# Fitting a nanobody to the UPF0235 protein EYP97_04080

A strand offers backbone hydrogen bonds, a helix offers side chains to pack against, and charged residues resist being stripped of water. The site on EYP97_04080, a UPF0235 protein from Actinomycetota, confronted a nanobody with all three at once.

The target sequence, possibly one domain of the protein: MTRRVSDLTGLWCVLEVRVTPNARRNDVRLVEGTIRIRVGAAPEDGRATEAARRALARALGLRRPAVNLEVGATSRTKRFRVNGIDGSEALRRLAG

The starting nanobody: EVQLVESGGGLVQAGGSLRLFCAASGFTFSDYDFAWLRQAPGKRREWVAYITRDGKTDYADSVRDRFTISRDNAKNTVSLQMNSLKPEDTAIYFCAAFYFERLPGGGSELIGQHWGQGTQVTVSS

Predicted complex (target, then binder):
């Protein structure tokens, strides 16, 4: 396995998000005080969590393996580890 | 009470210059990163310039070499010098402050943010 550059350099961040399942459309928005993710997927069996992970990776311009759930498997509030960019870069990508 | 108040906006002819200011109060200024963002009519808000608490800067490609972000920790102000202005720079400009907590292993997490109300910049042709 090729080691990710972020693991070697410490270039990573944690993002806390609020996930809304069963939405009419997917989106990722930075709203004052929170990152809000809406997904069409149902909350059961980890489906909303996986959809949120994929949506966040896409919004950040990263491959899916760069974004991994750390906390919140059964909660609408989730914490994702993001590899490859630091927090300021993640914020810049989500705010634009 | 936390406040970010932008000033310095106005009407300017293309090719001209403006300097925007962001006055911050109610938090420890030197612990925060700051940014300028802008929103043109009918467009999504976009990133303009960023300055870390350590003074490192980065810019959107569309403004690189024309705009300069700076901070003054003694006066609790952030500024944006805008030179060679173009009509496409017309927008409401927002100041934002971001607090990142360092995590074990060198990572970071955004745990605080504040936003100003914006100041209008209009560049006529």
């Amino acid at each position: 396995m090729t080691r990710r550059v972020s693991d070697l350099t410490g270039l990573w961040c944690v993002l806390e998000v609020r996930v809304t399942p069963n939405a009419r459309r997917n989106d990722v928005r930075l709203v004052e005080g929170t990152i809000r993710i809406r997904v069409g997927a149902a909350p059961e069996d980890g489906r909303a969590t996986e959809a949120a992970r994929r949506a966040l990776a896409r919004a950040l311009g990263l491959r899916r393996p760069a974004v991994n759930l750390e906390v919140g498997a059964t909660s609408r509030t989730k914490r994702f580890r993001v590899n490859g960019i630091d927090g300021s870069e993640a914020l810049r990508r989500l705010a634009g | 009470e936390v406040q970010l108040v932008e000033s310095g906006g106005g009407l300017v002819q293309a090719g001209g210059s403006l300097r925007l200011f962001c006055a911050a109060s109610g938090f420890t200024f030197s612990d925060y990163d700051f940014a300028w963002l802008r929103q043109a009519p009918g467009k999504r808000r976009e990133w303009v310039a960023y300055i870390t608490r350590d003074g490192k800067t980065d810019y959107a490609d569309s403004v690189r070499d024309r705009f300069t972000i700076s901070r003054d920790n003694a006066k609790n102000t952030v500024s944006l010098q805008m030179n060679s202005l173009k009509p496409e720079d017309t927008a409401i400009y927002f100041c934002a402050a971001f607090y990142f907590e360092r995590l074990p292993g060198g990572g970071s997490e955004l745990i605080g943010q504040h936003w100003g109300q914006g100041t209008q910049v209009t560049v006529s042709s």

Numbering runs sequentially along each chain, not by an antibody scheme. At the start, the binder's CDR3 reached the target's strand residues W12, V14 and R79 and helix residues G87, S88 and L91, with CDR2 and the framework adding helix contacts. Each trial mutated the best design so far, called the template. All structures and outcomes here were computed, with no affinity measurements behind them.

Trial 1. G107→F and S108→I changed the binder's CDR3. G107 had grazed target G10 and W12, while S108 paired its backbone with W12 and V14 and hydrogen-bonded to the backbone of G87. Predicted binding suffered badly. No reliable pose emerged, perhaps because the loop lacked room, though neither mutation could be blamed alone.

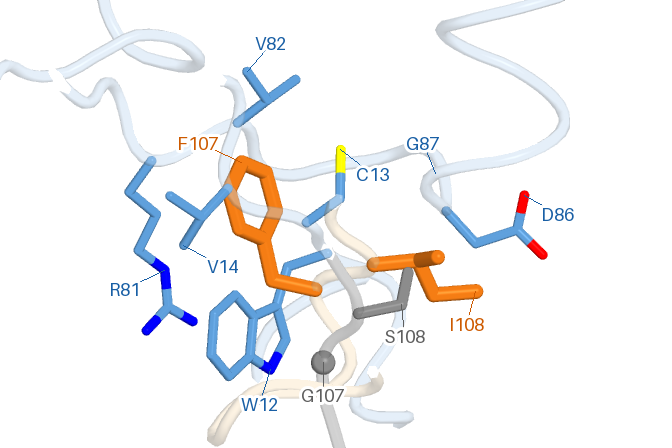
G107→F and S108→I overlaid on the template's pose near target W12, V14 and G87, with old side chains gray, new ones orange and target residues blue. Only one of the repeated predictions is pictured each time, with dashes for its possible hydrogen bonds; the text follows the consensus of the predictions, so the two can differ.

Trial 2. L110→V shortened a CDR3 side chain that rested on target L91. Relative to the template, the modelled interaction became far weaker. The binder could not be placed with confidence, suggesting that valine lacked the reach or shape for this spot.

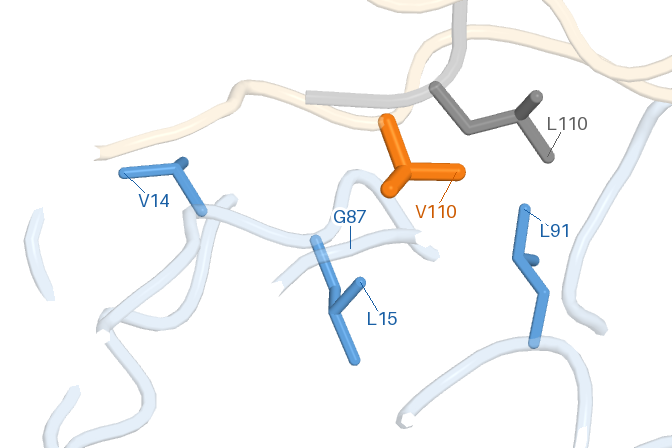
L110→V beside target V14, G87 and L91.

Trial 3. K56→R replaced a CDR2 lysine that had no lasting target contact. Binding was expected to increase, and the variant became the template. The arginine only brushed target D86, and binder L103 lost its contact with V14, so the contacts did not clearly explain the gain.

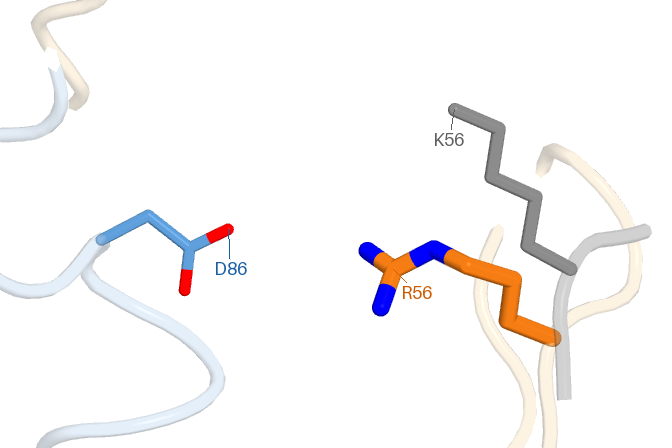
K56→R beside target D86.

Trial 4. F100→L and S108→Y altered the CDR3 ring that covered target G87, S88 and L91 and the serine that paired with the strand. The model suggested much lower affinity than before. It found no dependable pose, which could reflect lost helix packing, crowding at the strand, or both.

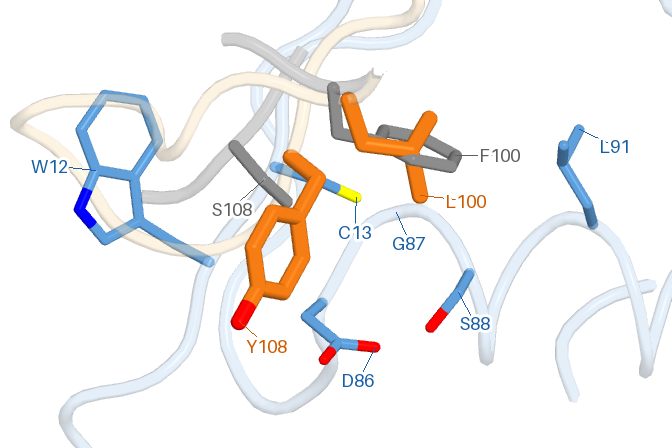
F100→L and S108→Y overlaid on the template's pose near target W12, G87, S88 and L91.

Trial 5. R53→S changed a CDR2 residue with no persistent contact, and Q113→F a CDR3 residue that skimmed target E32 and G33. The binder's predicted hold loosened greatly. F113 lay against target L30 and G33, and binder L103 regained V14, but the pose shifted and S108 lost its bond to G87. S53 remained unengaged. The shift may have cost more than the new packing supplied.

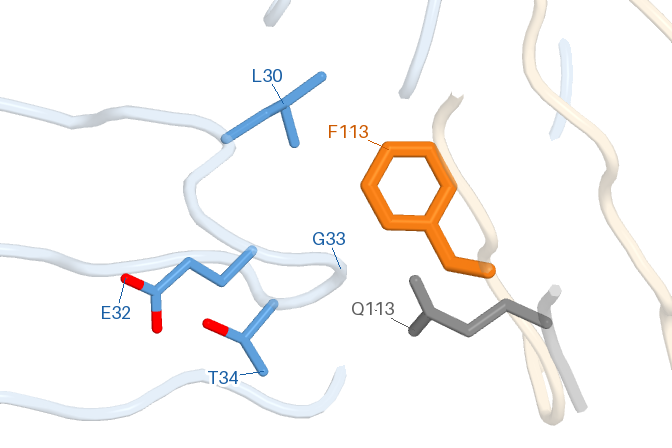
Q113→F beside target L30, E32 and G33.

Trial 6. L103→F and I111→V both fell in CDR3, where L103 leaned on target W12 and I111 had no regular target partner. Computed binding improved, and both mutations entered the template. F103 still met W12, while V111 gained no contact. Packing between aromatic rings was a plausible cause, but the two mutations were not separated.

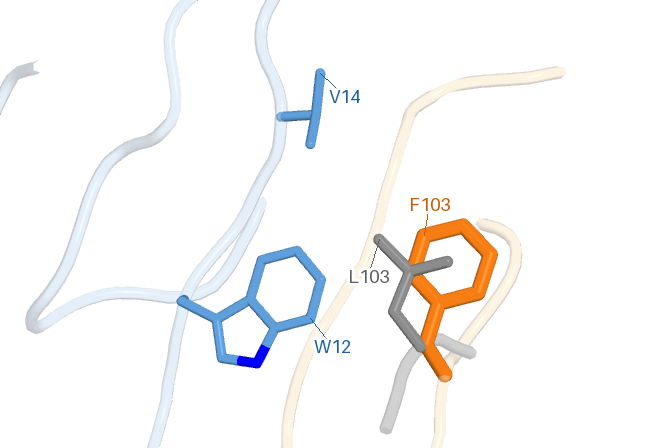
L103→F beside target W12 and V14.

Trial 7. G106→I and S108→I put branched side chains on two CDR3 residues whose backbones bonded to target W12. The predicted interaction was far weaker than the template's. No convincing complex formed, possibly because the added bulk disrupted strand pairing.

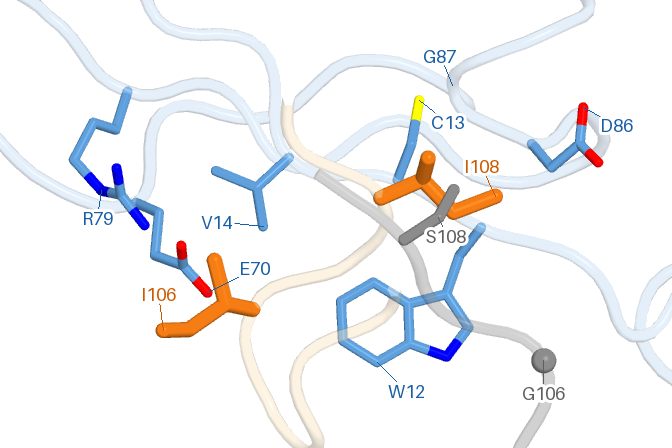
G106→I and S108→I overlaid on the template's pose near target W12, V14 and G87.

Trial 8. T52→Y enlarged a CDR2 residue touching target S88 and R92, and S108→I again replaced the strand-pairing serine. Binding was expected to decrease sharply. The pose was uncertain, as in every pair containing S108→I, so little could be learned about the tyrosine itself.

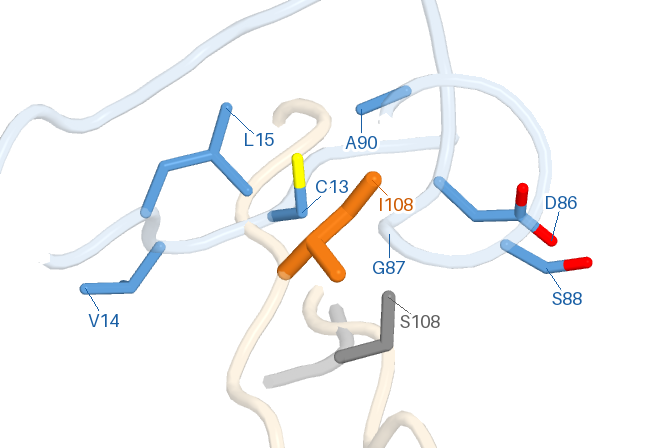
S108→I overlaid on the template's pose near target V14, D86 and G87.

Trial 9. Y50→W expanded a CDR2 ring lying on target L91, R92 and A95, while S108→F put a ring at the strand contact. The model put affinity far below the template's. No trustworthy pose remained, and either larger side chain might have obstructed the fit.

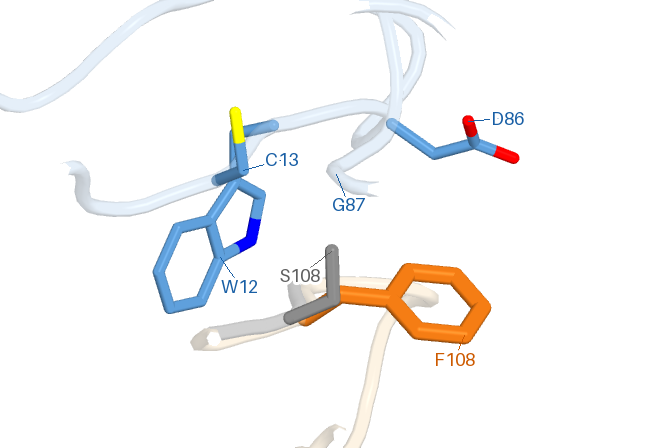
S108→F beside target W12, C13, D86 and G87.

Trial 10. F103→G removed the CDR3 side chain that sat against target W12. With this mutation, the modelled hold loosened drastically. The binder had no well-defined placement, probably because glycine offered no packing surface and made the loop more flexible.

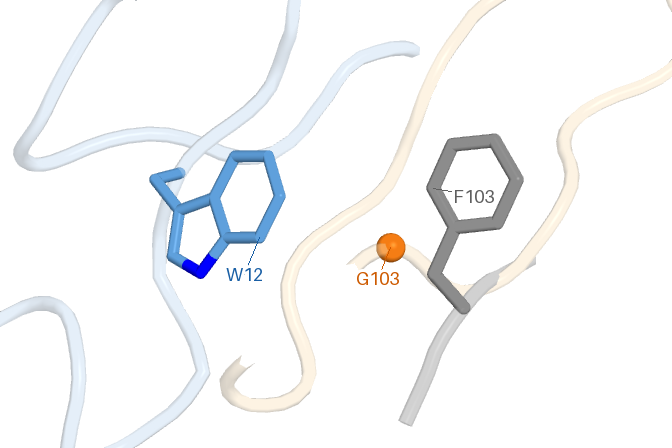
F103→G beside target W12.

Trial 11. S108→E, on its own, put a charge where the binder's serine bonded to target W12, V14 and G87. Predicted binding suffered severely. No credible pose was found, suggesting that this position could not accommodate glutamate's length, its charge, or both.

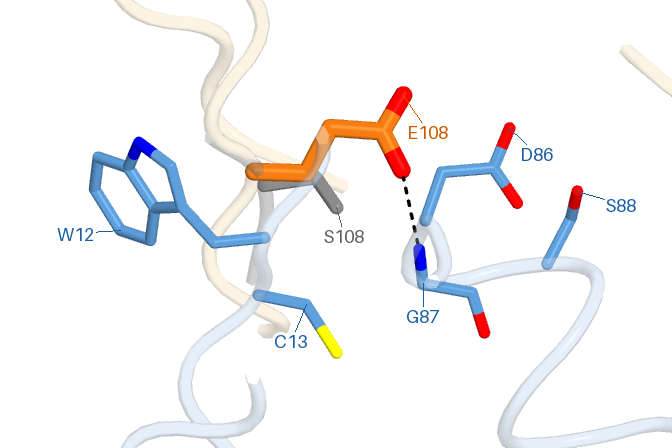
S108→E beside target W12, D86 and G87.

Trial 12. L110→Q made a CDR3 side chain polar where it now touched target G33 and L91. Relative to the template, the computed interaction was weaker. Glutamine kept only a glancing contact with L91. The penalty was milder than valine's had been, hinting that length or shape mattered alongside hydrophobicity.

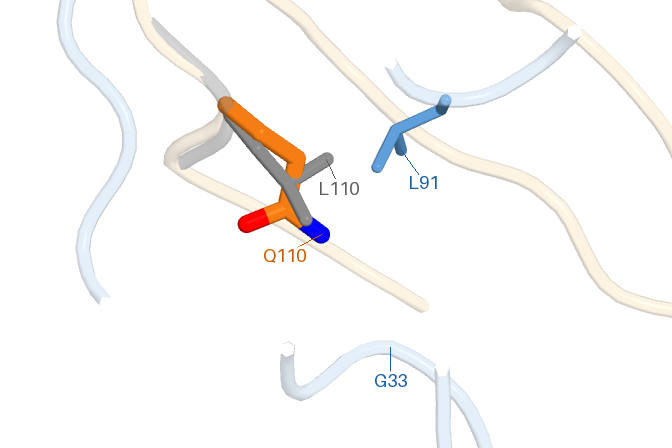
L110→Q beside target G33 and L91.

Trial 13. D58→Q neutralized a CDR2 residue salt-bridged to target R92, and G106→Y added a ring where CDR3's backbone bonded to W12. Binding was expected to stay about level, and the template was kept. Q58 touched R92 and G96 without the bridge, while Y106 kept the backbone bond and reached target G10 and L11. The mutations may have been neutral or may have offset each other.

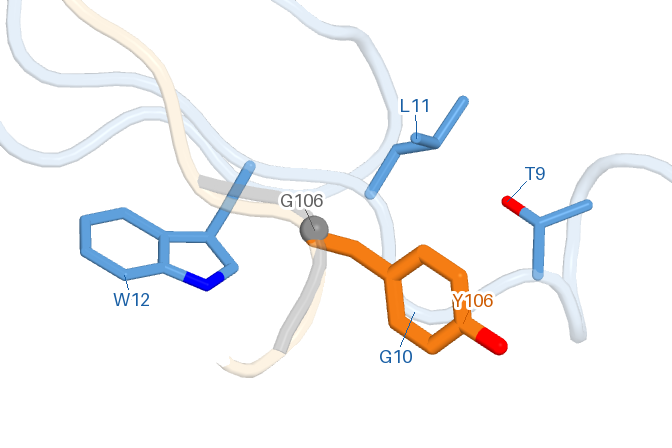
G106→Y beside target G10, L11 and W12.

Trial 14. D58→A trimmed the same binder aspartate, which both packed and paired charges with target R92. The model suggested higher affinity, and this variant became the template. Alanine kept the packing, and framework W47 gained a contact with target E32. The salt bridge may not have repaid the cost of taking water away from aspartate, and a smaller residue perhaps fitted more closely.

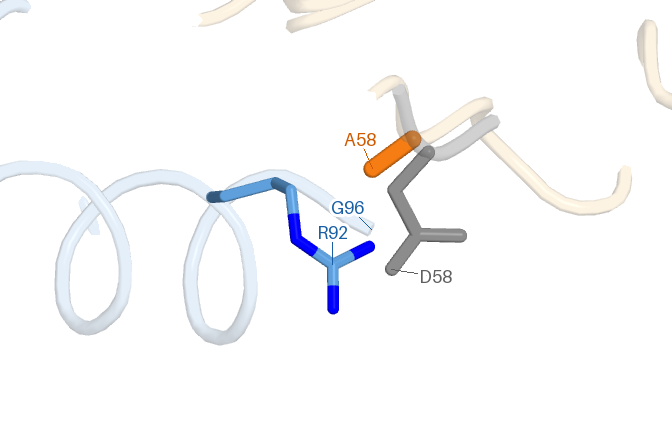
D58→A beside target R92 and G96.

Trial 15. S108→M put a long, uncharged side chain in place of the serine bonded to target W12, V14 and G87. The predicted hold became far looser. Methionine touched target D86 but kept only the bond to V14, and binder G105 and G106 also lost their bonds to W12. Bulk, even without charge, seemed to pry the loop off the strand.

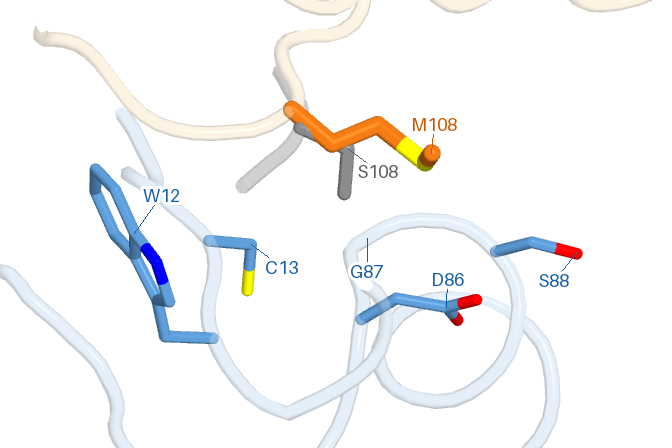
S108→M beside target W12, D86 and G87.

Trial 16. F100→Q exchanged the CDR3 ring over target G87, S88 and L91 for an amide. Modelled binding suffered heavily. Glutamine kept G87 and S88 but lost L91, and framework R45 stopped packing against target E32. Binder L110 picked up contact with L91, apparently too little to replace the ring.

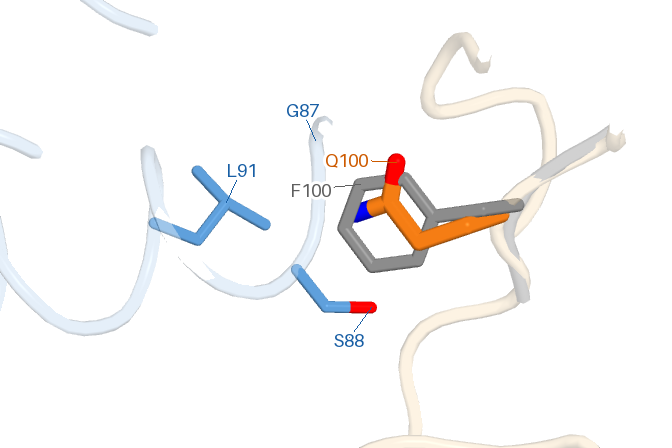
F100→Q beside target G87, S88 and L91.

Trial 17. G107→I added a branched side chain to a CDR3 glycine that lightly touched target W12. The predicted interaction became far weaker than the template's. No reliable pose resulted, suggesting that the loop needed glycine's small size or backbone freedom.

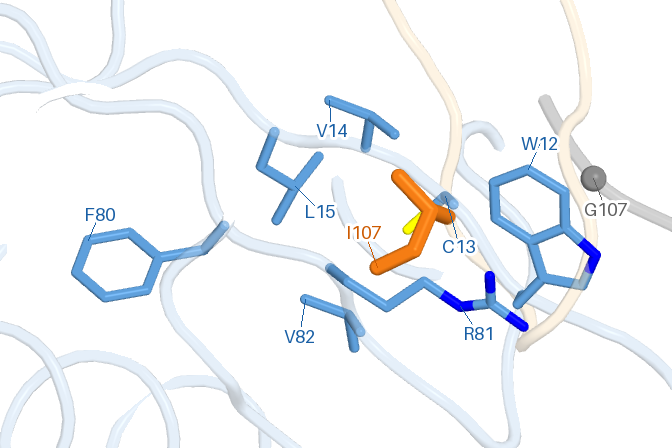
G107→I overlaid on the template's pose near target W12, C13 and V14.

The best design carried K56→R, D58→A, L103→F and I111→V. It was predicted to bind far better than the start, with a confidently modelled interface.

Its sequence: EVQLVESGGGLVQAGGSLRLFCAASGFTFSDYDFAWLRQAPGKRREWVAYITRDGRTAYADSVRDRFTISRDNAKNTVSLQMNSLKPEDTAIYFCAAFYFERFPGGGSELVGQHWGQGTQVTVSS

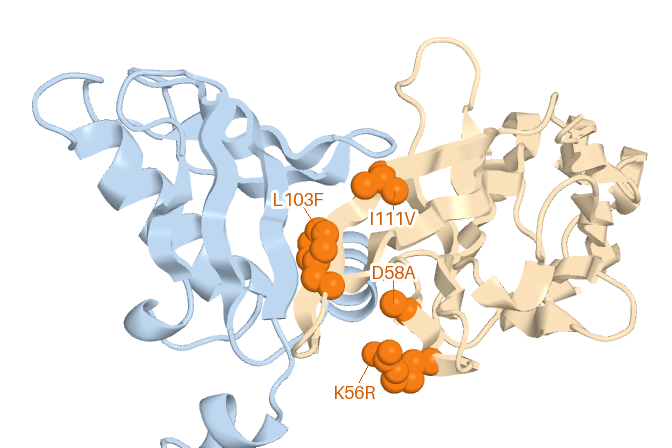
The final complex, with the target pale blue, the binder pale orange and side chains that differ from the start as orange spheres.

At the target's strand, the predictions favored a close-fitting CDR3, with binder G105, G106 and S108 bonding through their backbones to W12, S108 also to V14, and E109 forming a salt bridge with R79. They favored keeping glycine at 107 and serine at 108, and giving 103 a large hydrophobic side chain against target W12.

At the helix, they favored nonpolar cover for target L91, supplied by binder Y50, F98 and F100, with leucine retained at 110. Nearby in CDR2, they preferred arginine to lysine at 56, which paired with target E89 in the final model, and alanine to a salt-bridging aspartate at 58. The changes to avoid, by these predictions, were bulk at 107 or 108, loss of the side chain at 103, a polar amide at 100 or 110, and a shorter, branched residue at 110.